# Designing an antibody against a Spo0E family protein

The target was an aspartyl-phosphate phosphatase Spo0E family protein from Brevibacillus: MLNGLQILDLLRETENKMLHLHKAIDRVSNEPDFRESVSVLTEVVRDYQMQLDKMKHALRNVEITNQHQQHGNQEHQNTQH

The starting binder was an antibody Fv: VH: EVQLVESGGGLVQPGGSLRLSCVASGFDISDDELNWVRQAPGKGLEWLSYIIFERANIYYADSVKGRFTISRDNAKNSMYLQMNSLRAEDTAVYYCVRKALFSLLQGLNDDKLSWGQGTLVTVSS VL: DIVMTQSPLSLPVTPGEPASISCRSSQSVLRKDNNVLDWYLQKPGQSPQLLIYLASLRESGVPDRFSGSGSGTDFTLKISRVEAEDVGVYYCMQSLRGHTFGQGTRLEIK

A model of the two together, with the target as the first chain:
């Protein structure tokens, strides 16, 4: 079972894959035979980006809630992430 | 911190040309969506163009298509708007706007849009 | 282009009272399960700032008195208790096909 930091790392890996896909699409964009493929793949990347944005937003809310609920930690926990 | 600064605005006659610049500091623009938005005096916001990377993901509003060209120079951390065949209705404050697409890879903890302060373009005889 | 229509265009509000702004699109901005609709605030003398994205998600640092709702073609921004700092012009914007702003709603304290 993944914890919040492991899920965040998975999201970073996914974002990195999307970055490389964007770069590949841009590299072939001046190839006439790829015009339709570039359009289709661009929409796929946008769909994934929206899903990533929703997941990042949900994780941000969980991290804030967990910090506010830490009563047993006597330390220093004065920062929010 | 994160800052966008527009320049190149000024007074120009109808039919003339201007080139706007947007220089970023505090972050690398290479992987971001970069946008131009304008606001005419006393009027609302109008989106004009965006660019992701250099060429495949460029889009223009119908009002400026064919007259304006967006480009970027990642080495100078800069974006440009070449405006040709200017008209009186192009008079506006022009904003550079950044949207972080890969915020986790950049170490950013929010998905915040960044706006420049704007540069005024006046098209008048 | 998708046309975005806001109502009202002028919204005087007594401090402490709720406010509600409507945004209607000429065609659906729903893609799969995502409404690609944002809300912006332009405070006097400032650049616009993002409040809400994907119709209902608050941008970081935005107070929870702001909420967004709606789907498809009809969207609402609500402010549960208006404060003096909320004065400005509110815009909805679709990003499904290009980007298109509504006309803006000027919120004023009265």
């Amino acid at each position: 079972m993944l914890n919040g930091l492991q899920i965040l790392d998975l999201l970073r890996e996914t974002e990195n894959k999307m970055l490389h896909l964007h770069k590949a699409i841009d590299r072939v964009s001046n190839e006439p035979d790829f015009r339709e493929s570039v359009s289709v793949l661009t929409e796929v990347v946008r769909d994934y980006q929206m899903q990533l944005d929703k997941m990042k937003h949900a994780l941000r809310n969980v991290e804030i809630t967990n910090q506010h609920q830490q009563h047993g930690n006597q330390e220093h926990q004065n920062t929010q992430h | 911190e994160v800052q966008l600064v527009e320049s190149g605005g000024g007074l120009v006659q109808p039919g003339g040309s201007l080139r706007l610049s947007c220089v970023a500091s505090g972050f690398d623009i290479s992987d971001d969506e970069l946008n131009w938005v304008r606001q005419a005096p006393g009027k609302g916001l109008e989106w004009l163009s965006y660019i992701i990377f250099e060429r495949a993901n460029i889009y223009y509003a119908d009002s400026v298509k064919g007259r304006f060209t967006i480009s970027r120079d990642n080495a100078k951390n800069s974006m440009y708007l070449q405006m040709n065949s200017l008209r009186a209705e192009d008079t506006a404050v022009y904003y550079c706007v950044r949207k972080a697409l890969f915020s986790l890879l950049q170490g950013l903890n929010d998905d915040k849009l960044s706006w420049g302060q704007g540069t005024l373009v006046t098209v008048s005889s | 282009d998708i046309v975005m229509t806001q109502s009202p265009l002028s919204l005087p509000v007594t401090p402490g009272e709720p406010a509600s702004i409507s945004c209607r699109s000429s065609q659906s901005v729903l893609r799969k399960d995502n409404n690609v609709l944002d809300w912006y605030l332009q405070k006097p003398g400032q650049s616009p700032q993002l409040l809400i994205y994907l119709a209902s998600l608050r941008e970081s640092g935005v107070p929870d008195r702001f909420s967004g709702s709606g789907s498809g073609t009809d969207f609402t921004l609500k402010i549960s208790r208006v404060e003096a700092e909320d004065v400005g012009v509110y815009y909805c914007m679709q990003s499904l096909r290009g980007h298109t702003f509504g006309q803006g709603t000027r919120l004023e304290i009265k």

The site was helical. Heavy-chain loops lay mainly against the target stretch from L8 to S29, while the light chain faced target D47, M50, K54 and H57. Numbering runs sequentially along each chain rather than following an antibody scheme. All structures and outcomes here came from computation, not from binding measurements. Each design was compared with the baseline, the best design up to that point.

## CDR loops of both chains

The first design combined heavy-chain N57F and L105F with light-chain L54D. N57 had grazed target H22 and T42, L105 had lain against target E15, N16 and L19 with a backbone hydrogen bond to E15, and L54 had touched target K54. The design ranked worse. No reliable binding pose emerged, so the loss could not be traced to any contact or single mutation.

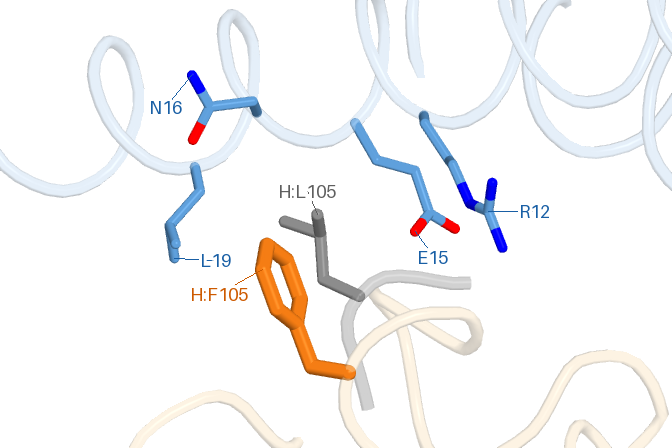
Heavy-chain L105F is shown with the old side chain in gray, the new one in orange, and target R12, E15, N16 and L19 in blue. Throughout, dashed lines are the polar contacts of just the one model drawn; a bond that most other predictions lack is treated as absent in the text.

Light-chain D33E lengthened an acidic CDR-L1 residue that had no consistent contact with the target. The ranking stayed about the same. Glutamate found no partner either, which probably explained the indifference.

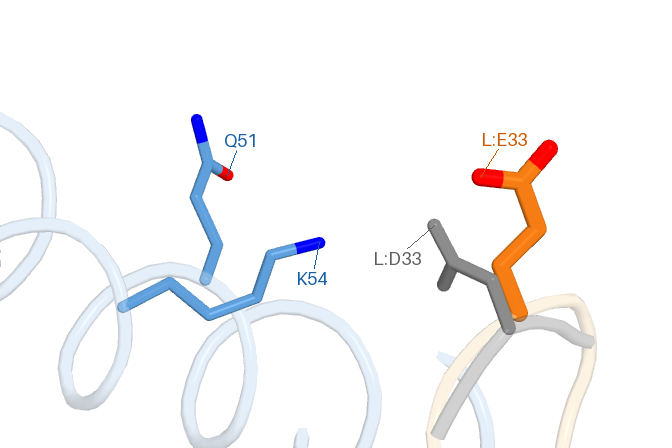
Light-chain D33E is shown near target Q51 and K54.

Next door, light-chain K32S replaced a lysine that formed a salt bridge with target D47. Predicted affinity was essentially unchanged, and the starting design remained the baseline. Serine only brushed D47, while light-chain R31 gained a hydrogen bond to the backbone of target E43. The lysine's bridge seemed dispensable, perhaps because R31 also paired with D47.

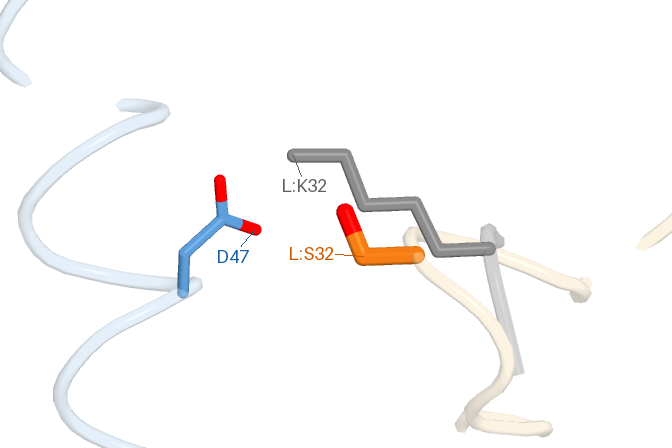
Light-chain K32S is shown beside target D47.

## Heavy-chain CDR-H1 and CDR-H3

Heavy-chain D31W changed a CDR-H1 aspartate that rested against target L19. This mutation was expected to enhance affinity, and the design became the baseline. Tryptophan also lay against L19, although heavy-chain F53 lost contact with target K23 and heavy-chain E54 lost a backbone hydrogen bond to target D26. A broad aromatic ring probably suited the nonpolar leucine better than a carboxylate, which is costly to shield from water.

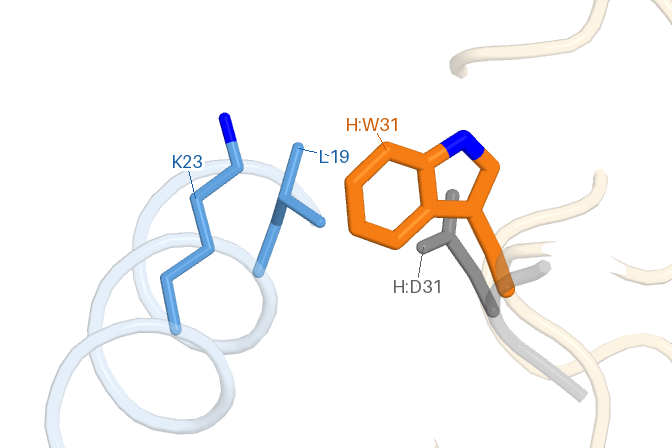
Heavy-chain D31W is shown with target L19 and K23.

Heavy-chain D111M removed a charge from CDR-H3. The aspartate had bridged to target K56 and R60 in the starting model but had no persistent contact in the current baseline. The design ranked about level and was not kept. Methionine also stayed clear of the target, so there was apparently little to gain or lose.

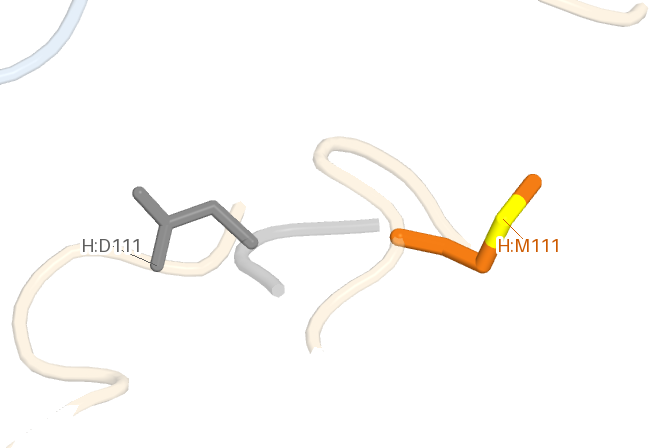
Heavy-chain D111M is shown with the old binder laid onto the new pose and no target residue close enough to draw.

Heavy-chain S103P replaced a serine that hydrogen-bonded to target K56 and, through its backbone, to target E15. The design ranked better and took over as the baseline. Proline gave up both bonds and nestled against target L52 and K56, while heavy-chain S30 and E54 gained backbone hydrogen bonds to target H22 and D26, respectively. The ring likely fitted the nonpolar surface of leucine and the lysine stem, and it may also have stiffened the loop in a useful shape.

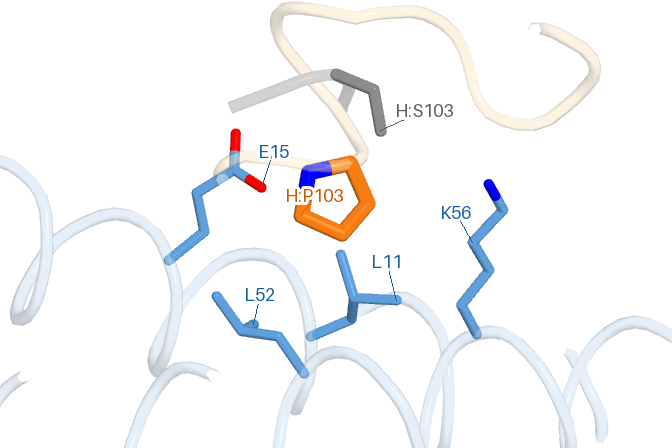
Heavy-chain S103P is shown among target L11, E15, L52 and K56.

## CDR-H2, CDR-H3 and the neighboring light-chain contacts

Heavy-chain N57D came with light-chain R31Q and R58N. N57 had skimmed target T42, and R58 had skimmed target H57 and R60. R31 had bridged to target E43 and D47 while lying against the like-charged target R46. No clear change in affinity was predicted, so the baseline stood. Heavy-chain D57 formed a salt bridge with R46, light-chain Q31 hydrogen-bonded to E43, and light-chain N58 made a backbone hydrogen bond to R60. These gains may have offset the lost bridges, or all these polar contacts may have mattered little.

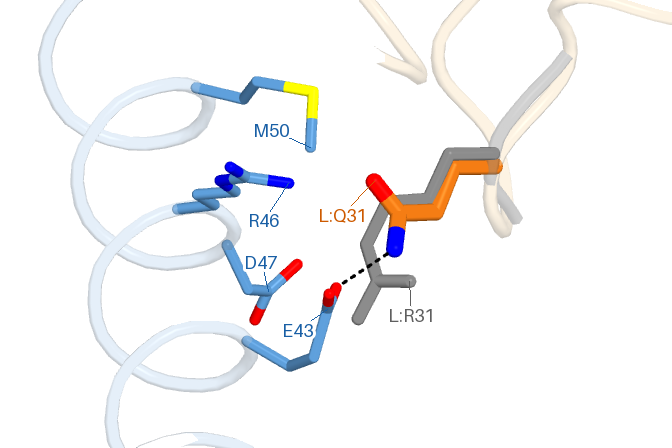
Light-chain R31Q is shown with target E43, R46, D47 and M50.

Heavy-chain A100L enlarged a CDR-H3 residue that had no regular target contact. The mutation was expected to reduce affinity and was dropped. Leucine made no direct contact either, but the surrounding loops shifted: heavy-chain S30 and W31 lost target H22, while heavy-chain I52 gained it. The extra bulk may have disturbed packing within the antibody, though the contacts did not establish a cause.

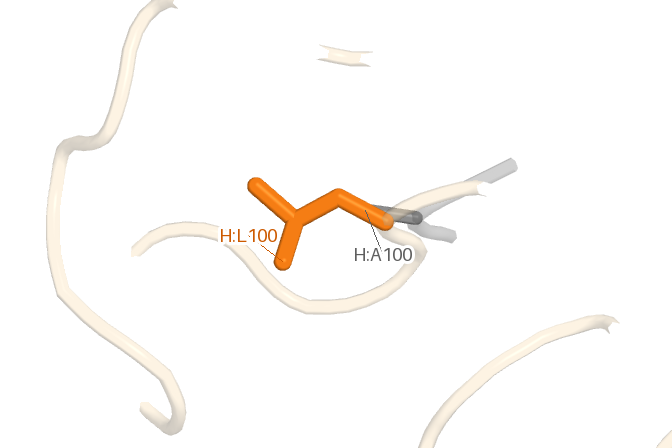
Heavy-chain A100L is shown with no target residue near enough to draw.

Heavy-chain F53Y added a hydroxyl to a ring that lay against target H22, I25, D26 and T42. It ranked about even with the baseline and was not retained. Tyrosine kept H22, I25 and D26 but lost T42, suggesting that either ring could cover this patch.

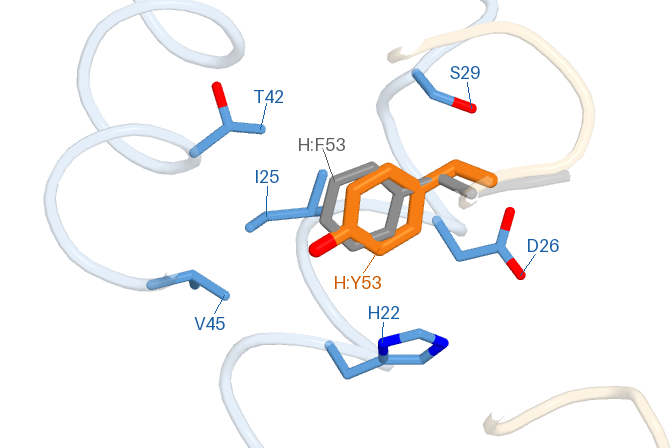
Heavy-chain F53Y is shown with target H22, I25, D26, S29, T42 and V45.

Heavy-chain L104F was combined with light-chain Y53R and S60N. L104 had contacted target L11, R12 and E15, with a backbone hydrogen bond to E15. Y53, a framework residue, had touched target D53, and S60 had grazed target R60. This design ranked far worse. The pose shifted: heavy-chain F104 reached target L8, K56 and L59, light-chain N60 met R60, and light-chain R53 bridged to D53 but sat near the positive K56. Meanwhile, heavy-chain S30 and W31 lost target H22. Added bulk or charge repulsion could have displaced the antibody, but neither was tested separately.

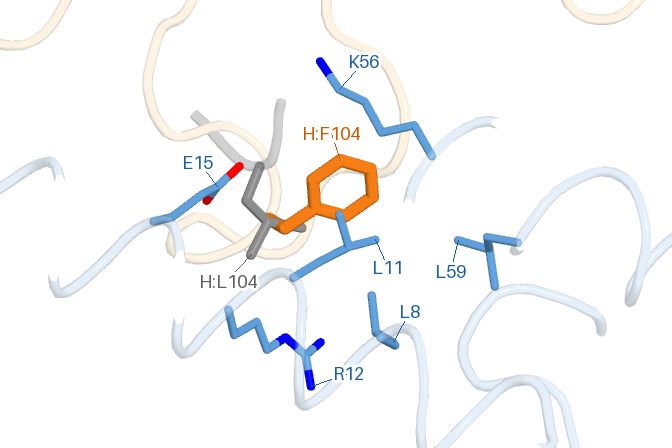
Heavy-chain L104F is shown with target L8, L11, R12, E15, K56 and L59.

Heavy-chain F53Y returned, now with heavy-chain L101S and L105K. F53 had covered the patch around target H22, L101 had touched target Q49 and bonded to it through the backbone, and L105 had made a backbone hydrogen bond to target E15. Together, the mutations were expected to enhance affinity, and all were carried into the new baseline.

Y53 now hydrogen-bonded to H22, S101 added a side-chain hydrogen bond to Q49, and K105 preserved the backbone bond to E15. Heavy-chain W31, P103 and L104 also gained contact with target D26, L11 and L8, respectively. Since F53Y alone had been neutral, the gain probably required one or both CDR-H3 mutations. Serine plausibly suited the polar glutamine, whereas lysine showed no salt bridge that would explain a benefit.

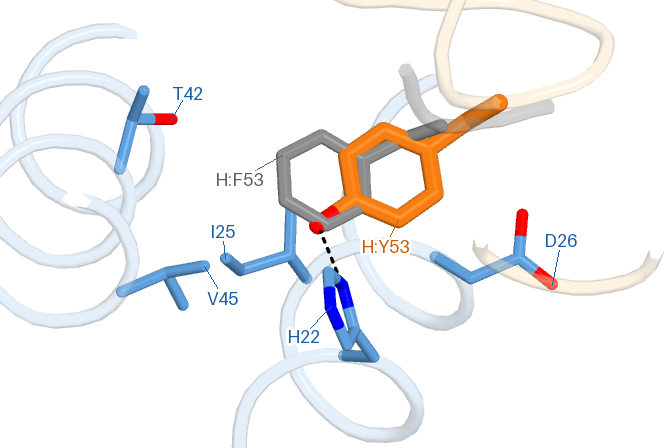
Heavy-chain F53Y is shown with target H22, I25, D26, T42 and V45.

The next design carried heavy-chain Y53P, S101L and F102Y. Y53 had hydrogen-bonded to target H22 and contacted I25 and D26, S101 had bonded to target Q49, and F102 had lain across target E15, M18, L19 and H22. It ranked worse than the baseline. Y102 kept those contacts and added a hydrogen bond to H22, but P53 had no lasting contact and L101 touched Q49 without bonding. Heavy-chain W31 also lost target H22, K23 and D26. Losing the ring at position 53 and the bonds to Q49 were both plausible causes.

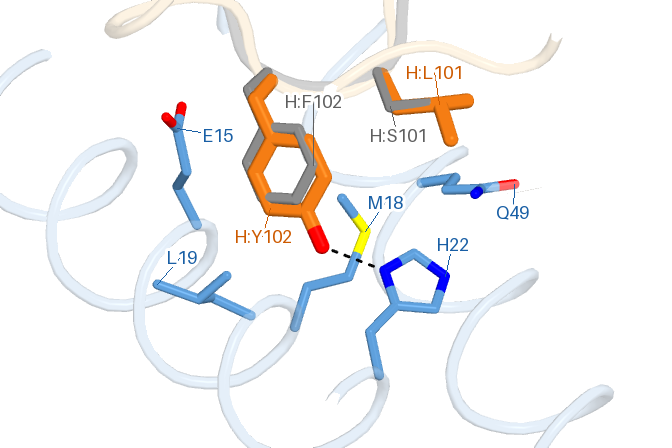
Heavy-chain F102Y and S101L are shown with target E15, M18, L19, H22 and Q49.

Heavy-chain I52E and Y53I were then paired with light-chain L57V. I52 had just reached target H22, Y53 had spanned target H22, I25 and D26, and L57 had rested on target K54 and H57. This combination was expected to reduce affinity and was set aside. Heavy-chain E52 and I53 touched only H22, and light-chain V57 kept only H57. Heavy-chain W31 again lost H22, K23 and D26, and heavy-chain E54 sat near the like-charged D26. The repeated pattern suggested that an aromatic residue at heavy-chain 53 helped seat W31, though neither design isolated that effect.

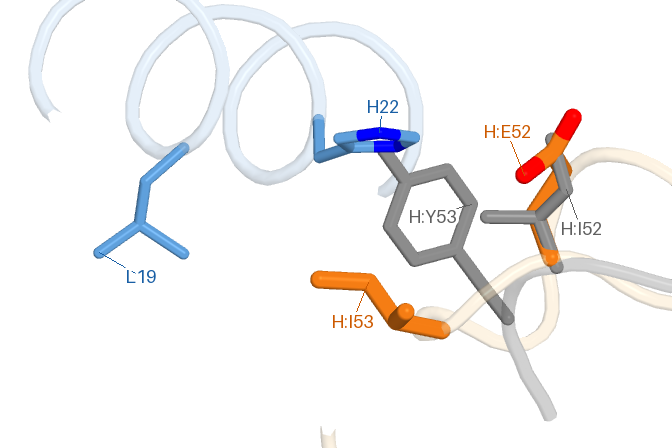
Heavy-chain Y53I and I52E are shown near target L19 and H22, with the old binder laid onto the new pose.

## Light-chain CDR-L1 and CDR-L2

Light-chain V29L enlarged a residue with no stable target contact. The ranking hardly moved, and the baseline was retained. Leucine likewise stayed off the target, and new hydrogen bonds from light-chain R31 and S95 to target E43 and R46 apparently added little.

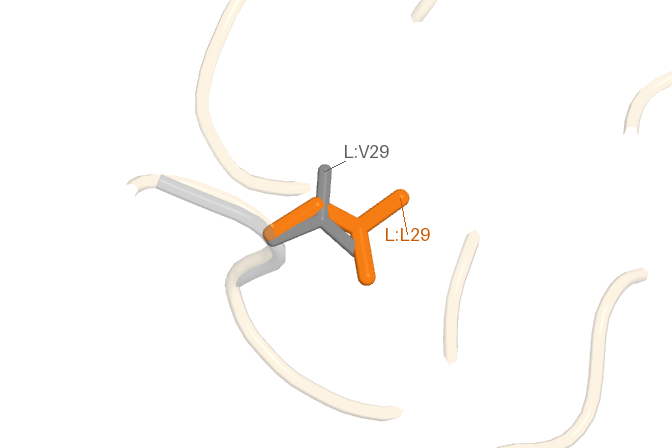
Light-chain V29L is shown with no target residue within drawing range.

Light-chain L57F replaced the leucine against target K54 and H57. Affinity was predicted to stay about the same, so the mutation was not adopted. Phenylalanine touched the same residues, suggesting that the larger side chain found no additional useful surface.

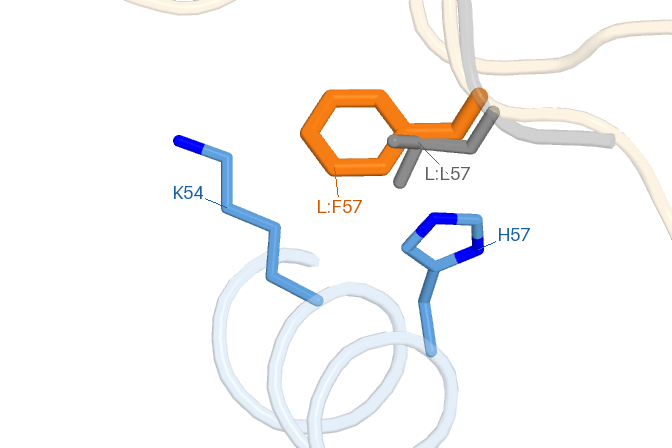
Light-chain L57F is shown with target K54 and H57.

## The whole interface

The best design carried heavy-chain D31W, F53Y, L101S, S103P and L105K with an unchanged light chain. It ranked far better than the start, and its interface was predicted with confidence.

Its sequence was: VH: EVQLVESGGGLVQPGGSLRLSCVASGFDISWDELNWVRQAPGKGLEWLSYIIYERANIYYADSVKGRFTISRDNAKNSMYLQMNSLRAEDTAVYYCVRKASFPLKQGLNDDKLSWGQGTLVTVSS VL: DIVMTQSPLSLPVTPGEPASISCRSSQSVLRKDNNVLDWYLQKPGQSPQLLIYLASLRESGVPDRFSGSGSGTDFTLKISRVEAEDVGVYYCMQSLRGHTFGQGTRLEIK

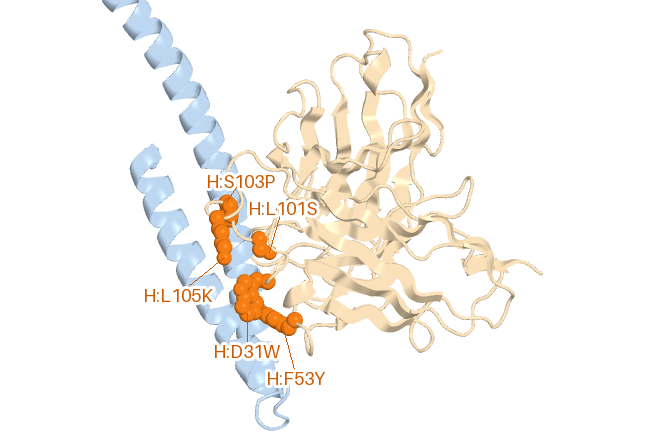
The final complex is shown with the target in pale blue, the binder in pale orange, and side chains that differ from the start as orange spheres.

The predictions favored aromatic cover over the target helix around L19 and H22: tryptophan at heavy-chain 31 and tyrosine or phenylalanine at 53, alongside the original F102. In heavy-chain CDR-H3, they favored proline at 103 against target L11, L52 and K56. The best design also kept L104 and the backbone bonds from 104 and 105 to target E15. Serine at 101, facing target Q49, and lysine at 105 were supported only in combination.

The light chain covered target M50, K54 and H57 and supplied positive charge near E43 and D47, although removing the salt bridges of either R31 or K32 left designs ranking about the same. The predictions argued against enlarging heavy-chain A100 and, less directly, against removing the aromatic ring at heavy-chain 53. The combinations containing phenylalanine at heavy-chain 104 or 105 were also disfavored, and added contacts did not reliably improve the ranking.